# Minibinder design against a Bradyrhizobium RidA family protein

The target was a RidA family protein from an unclassified Bradyrhizobium.

Target sequence: MGPGVRPDDTLLWGWTARSPRPASTGYPAPLAGTNGNSAFALIHKGAVGVSDRLNISSGYPFEDVYGYARAVRVGEQIFVSGTTARGPDLDRDVYAQAQSVIGLIAEALQKAGAELRHVVRTVVYLTDMADTDAVALAHSEAFGTIRPASTLVKVAGLTPATARVEIEVTAIIHDRAS

Starting binder sequence: GLSKEERDALKQKLLDEFDEKIEELFKEFGVTDEERAKGMRSILRAMISAGKIKSVEALREEAKRLYEKYRKQLEAQ

Folding the sequences together gives this model.
């Protein structure tokens, strides 16, 4: 038998509550060129922290009607709004819709300075649980090596009504020093 | 190579051509449960779109595998 879909439906993952926090590996580096204004520089970074927020727009008209951004970055954290397929992709099967959704999410992440590998959380909304395996295939193709924390649930409906899947993600840039 | 739009159109054409065959296979295997049919249809179409099913023979083999899996699960209940 050639390559097949996953051999069973059982999820094999566990939660471990034994995650002691390691000692910080990041000592604050002295600011180059400062002459003892470290407390002043820290205060100014706090004030600049109010300006650290970046809102990403994709031009989708509902963003202005509802008042939301495609993605929001604050520091190292990026929150991508729930995303559905658009235009002609809404007429395609649910796997293709999921691929389109993940592509749009990747675009939003790129505009925020991140990539799919930074995704730590996905939430997947379906209109029909019969689509679970098809959407899982698309999700696994994109996130199989990244392995974000994930929720998959059925909802009563999505916008637009032809959307069969919606995905939201949270990303954290945790490898900038690499 | 083909553009993404051209590849997507070819995949959709393949799905359209196979849709009737999927329904014929369901009738042949005696798939009468609508929820089971919806699930099988969804994953079979996904596998075609993913390039994992490329012929009517492969479609039949996978549909049979899924049907036997679900039938065994039902009998175990």
């Amino acid at each position: 038998m050639g390559p097949g879909v996953r051999p069973d439906d059982t999820l094999l993952w566990g939660w471990t509550a034994r995650s002691p926090r390691p000692a910080s590996t990041g000592y604050p580096a002295p600011l180059a060129g400062t002459n003892g204004n470290s407390a002043f520089a820290l205060i100014h970074k706090g004030a600049v922290g109010v300006s650290d927020r970046l809102n990403i727009s994709s031009g989708y008209p509902f963003e202005d009607v509802y008042g939301y951004a495609r993605a929001v970055r604050v520091g190292e954290q990026i929150f991508v709004s729930g995303t559905t397929a658009r235009g002609p992709d809404l007429d395609r099967d649910v796997y293709a819709q999921a691929q389109s959704v993940i592509g749009l999410i990747a675009e939003a992440l790129q505009k925020a300075g991140a990539e799919l590998r930074h995704v730590v959380r996905t939430v997947v909304y379906l209109t029909d649980m019969a689509d679970t395996d098809a959407v899982a295939l698309a999700h696994s193709e994109a996130f199989g090596t990244i392995r974000p924390a994930s929720t998959l649930v059925k909802v009563a409906g999505l916008t637009p009504a032809t959307a069969r899947v919606e995905i939201e993600v949270t990303a954290i840039i945790h490898d900038r020093a690499s | 190579g083909l553009s993404k739009e051209e590849r997507d159109a070819l995949k959709q054409k393949l799905l359209d051509e196979f849709d009737e065959k999927i329904e014929e296979l369901f009738k042949e295997f005696g798939v009468t449960d609508e929820e089971r049919a919806k699930g099988m249809r969804s994953i079979l179409r996904a596998m075609i779109s993913a390039g994992k099913i490329k012929s009517v023979e492969a479609l039949r083999e996978e549909a049979k595998r899924l049907y036997e899996k679900y039938r065994k699960q039902l009998e175990a209940q």

All structures and outcomes described here were predicted by computation, and none was measured in an experiment.

## Helix 2 near the target's Asp93 and Tyr95

The first candidate, S49L, was expected to bind the target more weakly than the starting design. The binder's Ser49, on helix 2, had hydrogen-bonded to the target's Asp93 and rested against Tyr95. Leucine cannot make that bond, which may have mattered in this background, but the variant could not be placed reliably on the target.

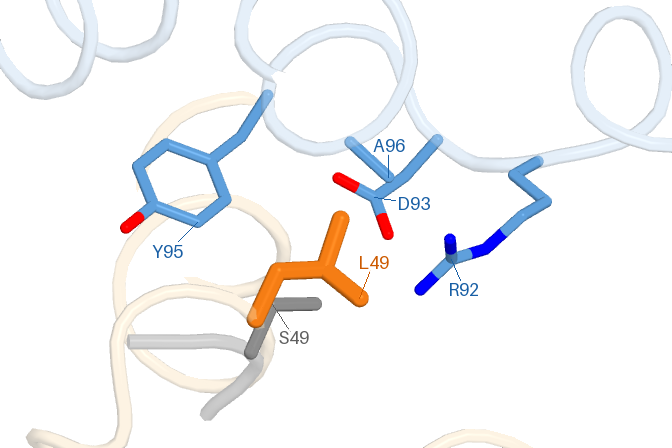
S49L laid onto the earlier pose near the target's Asp93 and Tyr95, with the old side chain gray, the new one orange and target residues blue. In every panel, a dashed line is a polar contact in that particular model; only those that persist from model to model count as bonds in the text.

The S49I candidate was predicted to bind less tightly than the running best, still the starting design. Isoleucine likewise removed the hydroxyl that had reached the target's Asp93, and its branched side chain sits less comfortably in a helix. With no dependable pose, the cause remained uncertain.

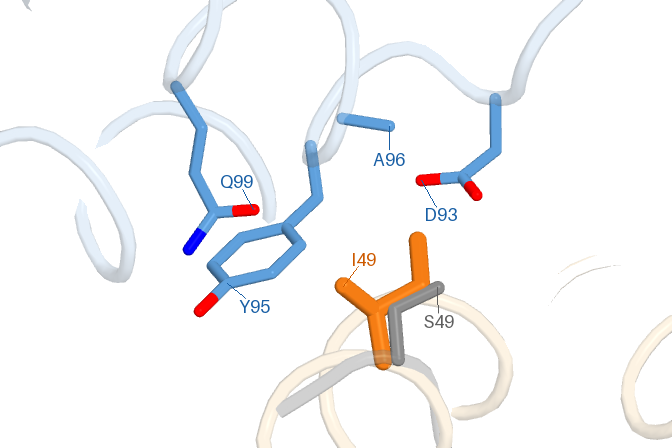
S49I laid onto the earlier pose, with the target's Asp93, Tyr95 and Ala96.

Together, R45I and K69I left predicted binding about where it was, and were not kept. The binder's Arg45, on helix 2, had only grazed the target's Asp93, whereas Ile45 lay against it. Position 69, on helix 3, made no lasting target contact as either lysine or isoleucine. The binder also shifted on the target, without any apparent benefit.

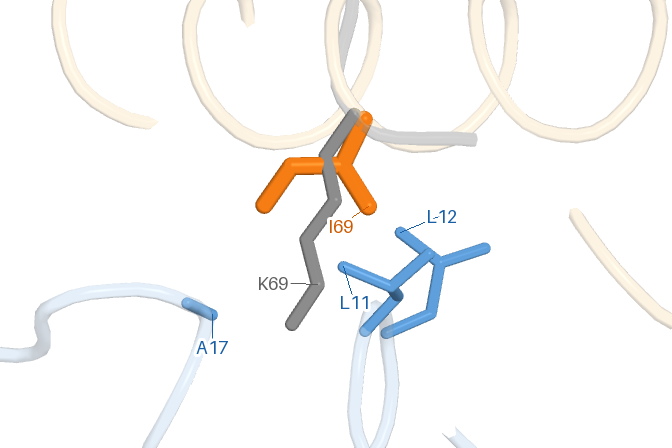
K69I with the old binder laid onto the new pose, alongside the target's Leu11, Leu12 and Ala17.

## Helix 2 along the target's Asp128 to Ala134

With E35Q and A46L, the binder's modelled hold on the target was weaker. The first replacement removed a negative charge from helix 2 near the target's Asp128, in principle a relief. The second enlarged the binder's Ala46, which had nestled against the target's Tyr95 and Ala134. Crowding there was plausible, but no trustworthy pose emerged and the replacements were not separated.

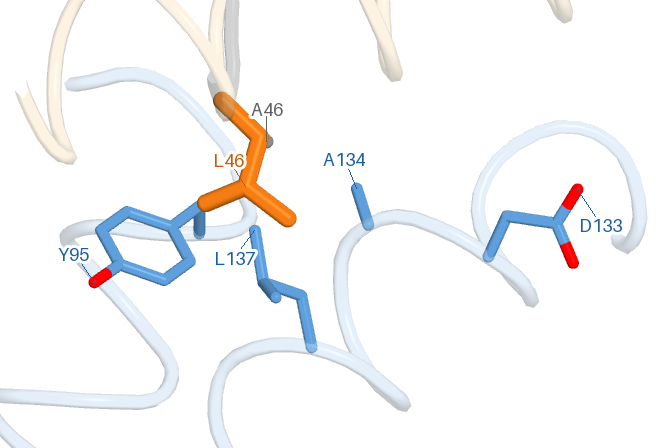
A46L laid onto the earlier pose, with the target's Tyr95, Ala134 and Leu137.

For I43L with K69R, the computed outcome was flat. The binder's Leu43 lay against the target's Asp133 much as isoleucine had, and Arg69 formed a new salt bridge to the same aspartate. Meanwhile, the binder's Ser42 lost its close packing with the target's Asp131. Gain and loss may have cancelled, and the running best stayed unchanged.

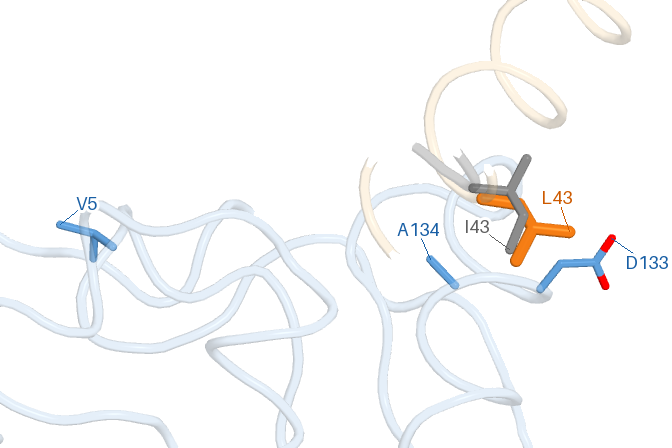
I43L beside the target's Asp133 and Ala134.

For A46V, the prediction was worse binding. This candidate changed the binder's Ala46 alone and yielded no reliable pose. Even valine's modest extra bulk seemed too much for the space beside the target's Tyr95 and Ala134, although its poorer fit to a helix could also have contributed.

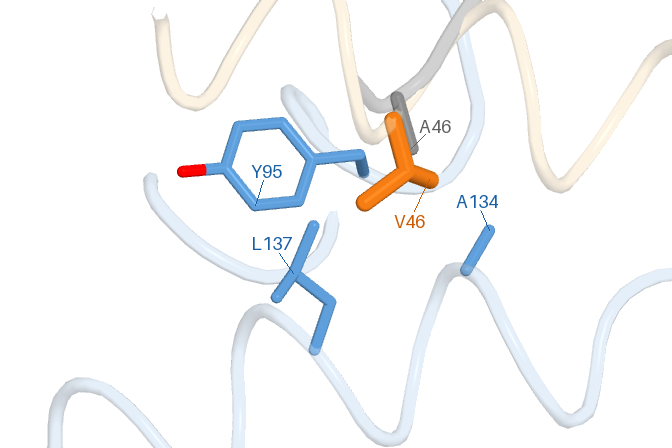
A46V laid onto the earlier pose, with the target's Tyr95, Ala134 and Leu137.

## Around the target's Tyr95 and Leu137

The candidate carrying L15Y and A50I was expected to bind more weakly than the running best. The binder's Leu15, on helix 1, had brushed the target's Asp93, while Ala50, on helix 2, had sat against Tyr95. Both replacements added bulk near the target, but the model could not settle on a pose, and neither could be blamed individually.

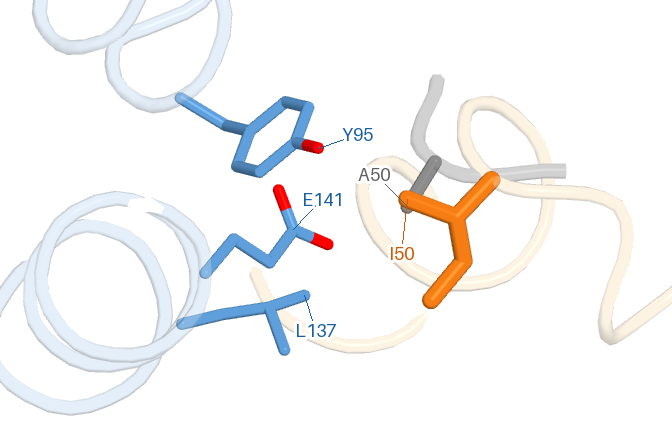
A50I laid onto the earlier pose, with the target's Tyr95, Leu137 and Glu141.

The K52F candidate was predicted to bind less tightly than the running best. The binder's Lys52, in the loop after helix 2, had lightly touched the target's Leu137 and Glu141. Phenylalanine might suit the leucine, but it gave up both flexibility and a positive charge near the glutamate. That explanation was tentative, since the variant's placement was uncertain.

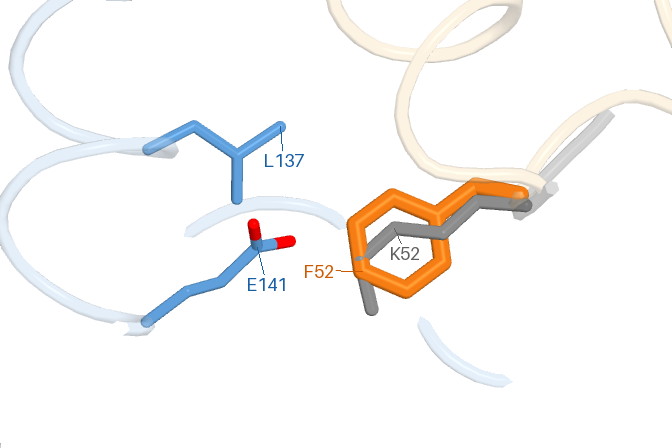
K52F laid onto the earlier pose, with the target's Leu137 and Glu141.

A46K reduced predicted binding. It put a long, charged side chain where the binder's small methyl group had met the target's Tyr95 and Ala134, and no convincing pose resulted. Leucine, valine and lysine differ in chemistry but are all larger than alanine, which suggested that space was the limit at position 46.

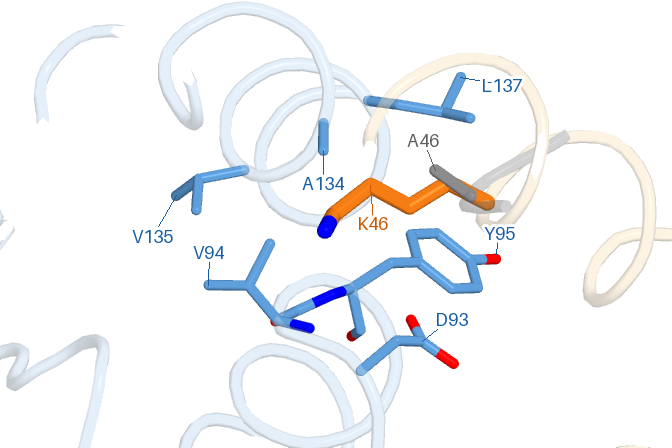
A46K laid onto the earlier pose, with the target's Tyr95 and Ala134 among the surrounding residues.

## Facing the target's Ala130, Asp131 and Asp133

In the G39A candidate, the binder's modelled hold was stronger. Its Gly39, on helix 2, had scarcely reached the target's Ala130, and the added methyl group now rested against it. Alanine probably filled a small gap, and it may also have steadied the helix, as it often does in place of glycine. This candidate became the running best.

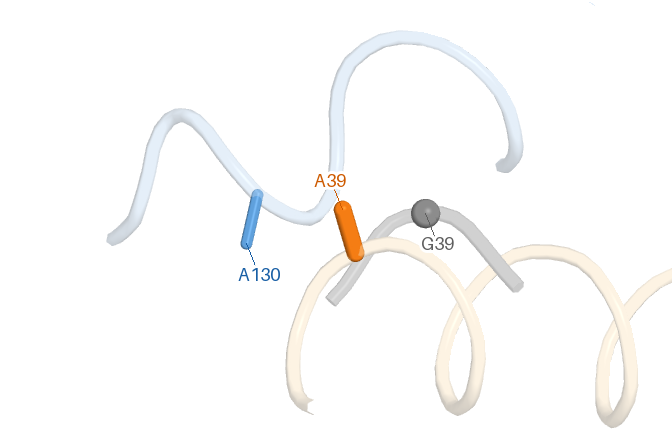
G39A beside the target's Ala130.

For S42K with A50S, the computed outcome was strongly negative. The binder's Ser42 had fitted against the target's Asp131 and hydrogen-bonded to it. Lysine offered a complementary charge but needed far more room, while serine at 50 put a polar group where alanine had met the target's Tyr95. Either could have been responsible, and no credible pose was found.

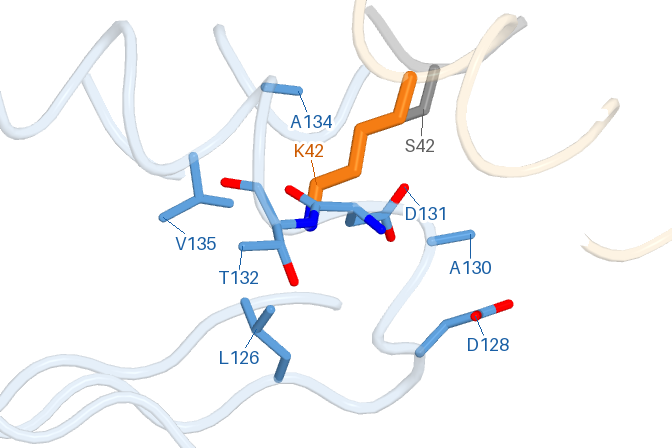
S42K laid onto the earlier pose, with the target's Asp128, Ala130, Asp131 and Ala134.

For K38R with I43L, the prediction was better binding. On helix 2, the binder's Arg38 kept lysine's salt bridge to the target's Asp128 and its contact with Ala130, and Leu43 stayed against the target's Asp133. These unchanged contacts did not explain the gain. Arginine's broader charged group or leucine's preference for helices might have helped, but neither was tested alone. Both replacements joined G39A in the running best.

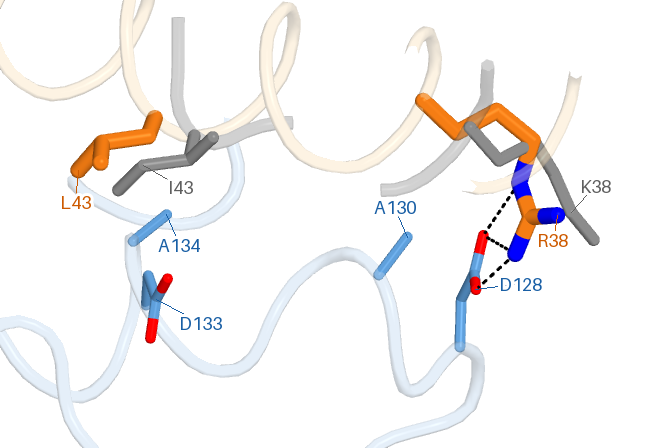
K38R and I43L with the target's Asp128, Ala130, Asp133 and Ala134.

## The end of helix 2, its loop and neighboring positions

The candidate with A39M and K52S was expected to bind far more weakly than the running best. Methionine may have overfilled the small space between the binder's position 39 and the target's Ala130. Serine shortened the binder's Lys52, which by then lay against the target's Leu137. Without a dependable pose, their shares of the loss were unknown.

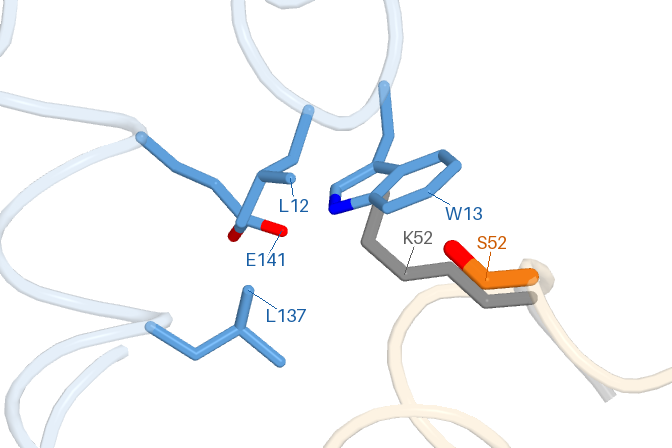
K52S laid onto the earlier pose, with the target's Leu137 and Glu141.

The A50M candidate was predicted to bind less tightly than the running best. The binder's Met50 still met the target's Tyr95, and Leu43 gained contact with the target's Leu137, but Arg38 lost its packing against the target's Ala130. The larger side chain may have nudged helix 2, disturbing the fit farther along. Alanine was retained.

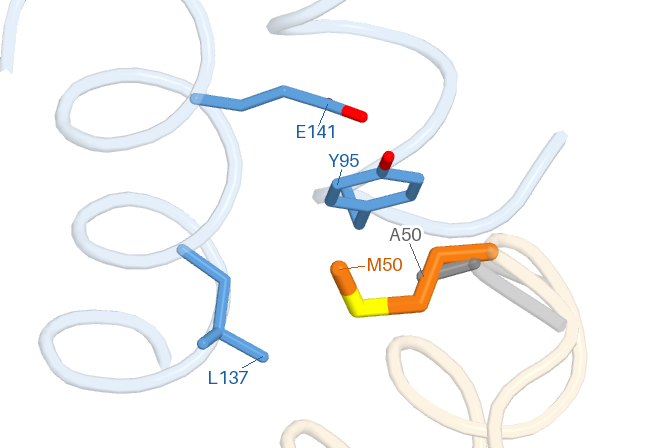
A50M with the target's Tyr95, Leu137 and Glu141.

Together, L43Q and A50K sharply reduced predicted binding. The binder's Leu43 and Ala50 had presented nonpolar surfaces to the target's Asp133 and Tyr95, respectively. Burying an amide or a charge costs favorable interactions with water, which could account for the loss. The model gave no reliable placement, however, and the replacements were not isolated.

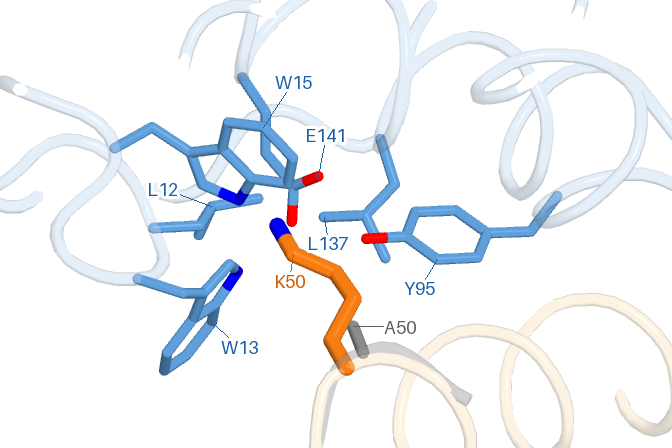
A50K laid onto the earlier pose, with the target's Tyr95, Leu137 and Glu141.

With D8P and K52R, the binder's modelled hold was about unchanged. Its Arg52 stayed against the target's Leu137 and added a salt bridge to Glu141. On helix 1, Asp8 had lain against the target's Arg92 and formed a salt bridge with it, despite the like charge of the target's Asp89 nearby. Pro8 made no steady contact. One salt bridge may simply have been traded for another, and the pair was not kept.

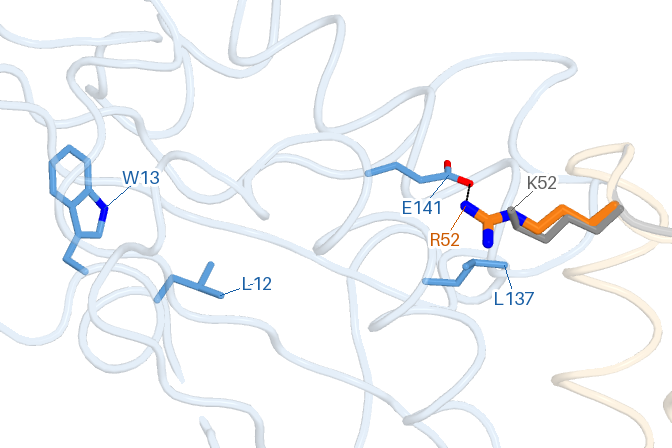
K52R with the target's Leu137 and Glu141.

## Across the target's charged surface

For A39E with L43E, the computed outcome was strongly negative. The binder's Ala39 and Leu43 had rested against the target's Ala130 and Asp133. The replacements brought negative charges to a stretch already carrying the target's Asp128, Asp131 and Asp133. Repulsion was a likely cause, perhaps with crowding at 39, though no trustworthy pose was available to show it.

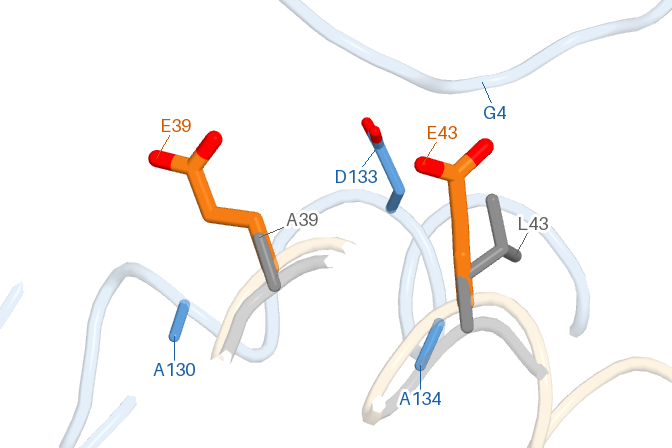
A39E and L43E laid onto the earlier pose, with the target's Ala130, Asp133 and Ala134.

For Q12D with S49L, the prediction was much better binding. The binder's Gln12, on helix 1, had only skimmed the target's Arg92, whereas Asp12 formed a salt bridge with it. Leu49 gave up serine's hydrogen bond but lay against the target's Asp93 and Tyr95, and the binder's Arg45 gained a salt bridge to Asp93. Both replacements were carried forward.

S49L alone had lowered predicted binding in the starting design, so its effect appeared to depend on its surroundings. Here, Arg45 may have taken over as the polar partner of the target's Asp93. Q12D was never tried alone, and the running best had also changed in between, so no single replacement could be credited.

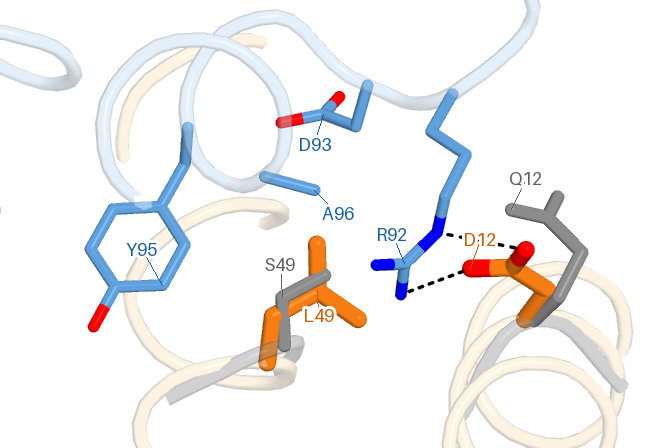
Q12D and S49L with the target's Arg92, Asp93, Tyr95 and Ala96.

## The whole interface

That last candidate was the best design overall. It carried Q12D, K38R, G39A, I43L and S49L, and was predicted to bind far better than the starting design, with a confidently modelled interface.

Final binder sequence: GLSKEERDALKDKLLDEFDEKIEELFKEFGVTDEERARAMRSLLRAMILAGKIKSVEALREEAKRLYEKYRKQLEAQ

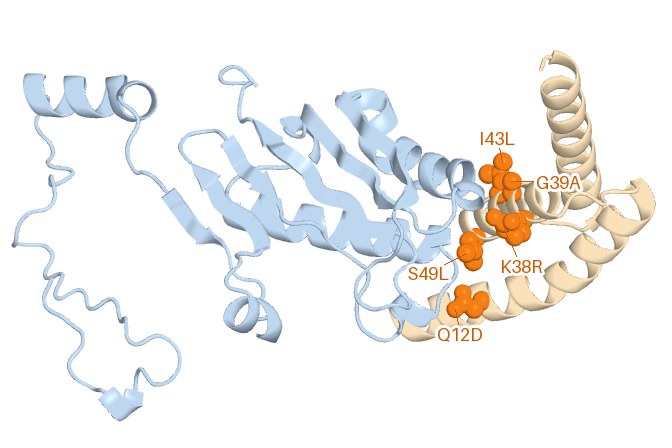
The final complex, with the target pale blue, the binder pale orange and the side chains that differ from the start shown as orange spheres.

## What the target wants from a binder

The predictions favored a closely fitted helix 2 with small side chains at its center. The binder's Ala39 met the target's Ala130, Ala46 met Tyr95 and Ala134, and Ala50 met Tyr95, while Ser42 hydrogen-bonded to Asp131. Leucine suited the binder's position 43, against the target's Asp133. It also suited position 49, against Asp93 and Tyr95, though only in the company of the other retained replacements.

Around this center, the predictions favored complementary charges. The binder's Arg38 and Arg45 paired with the target's Asp128 and Asp93, respectively. On helix 1, Asp8 and Asp12 paired with the target's Arg92, and Lys4 with Asp89, while Leu15 rested against Asp93. In the binder's loop, a long, positive side chain at 52 suited the target's Leu137 and nearby Glu141.

The clearest things to avoid were larger side chains at the binder's positions 46 and 50, and phenylalanine at 52. Candidates with bulk at 39, lysine at 42, or polar replacements at 43 or 50 had far weaker predicted binding, but that evidence came only from paired replacements. A new salt bridge did not guarantee a predicted gain when contacts were lost elsewhere.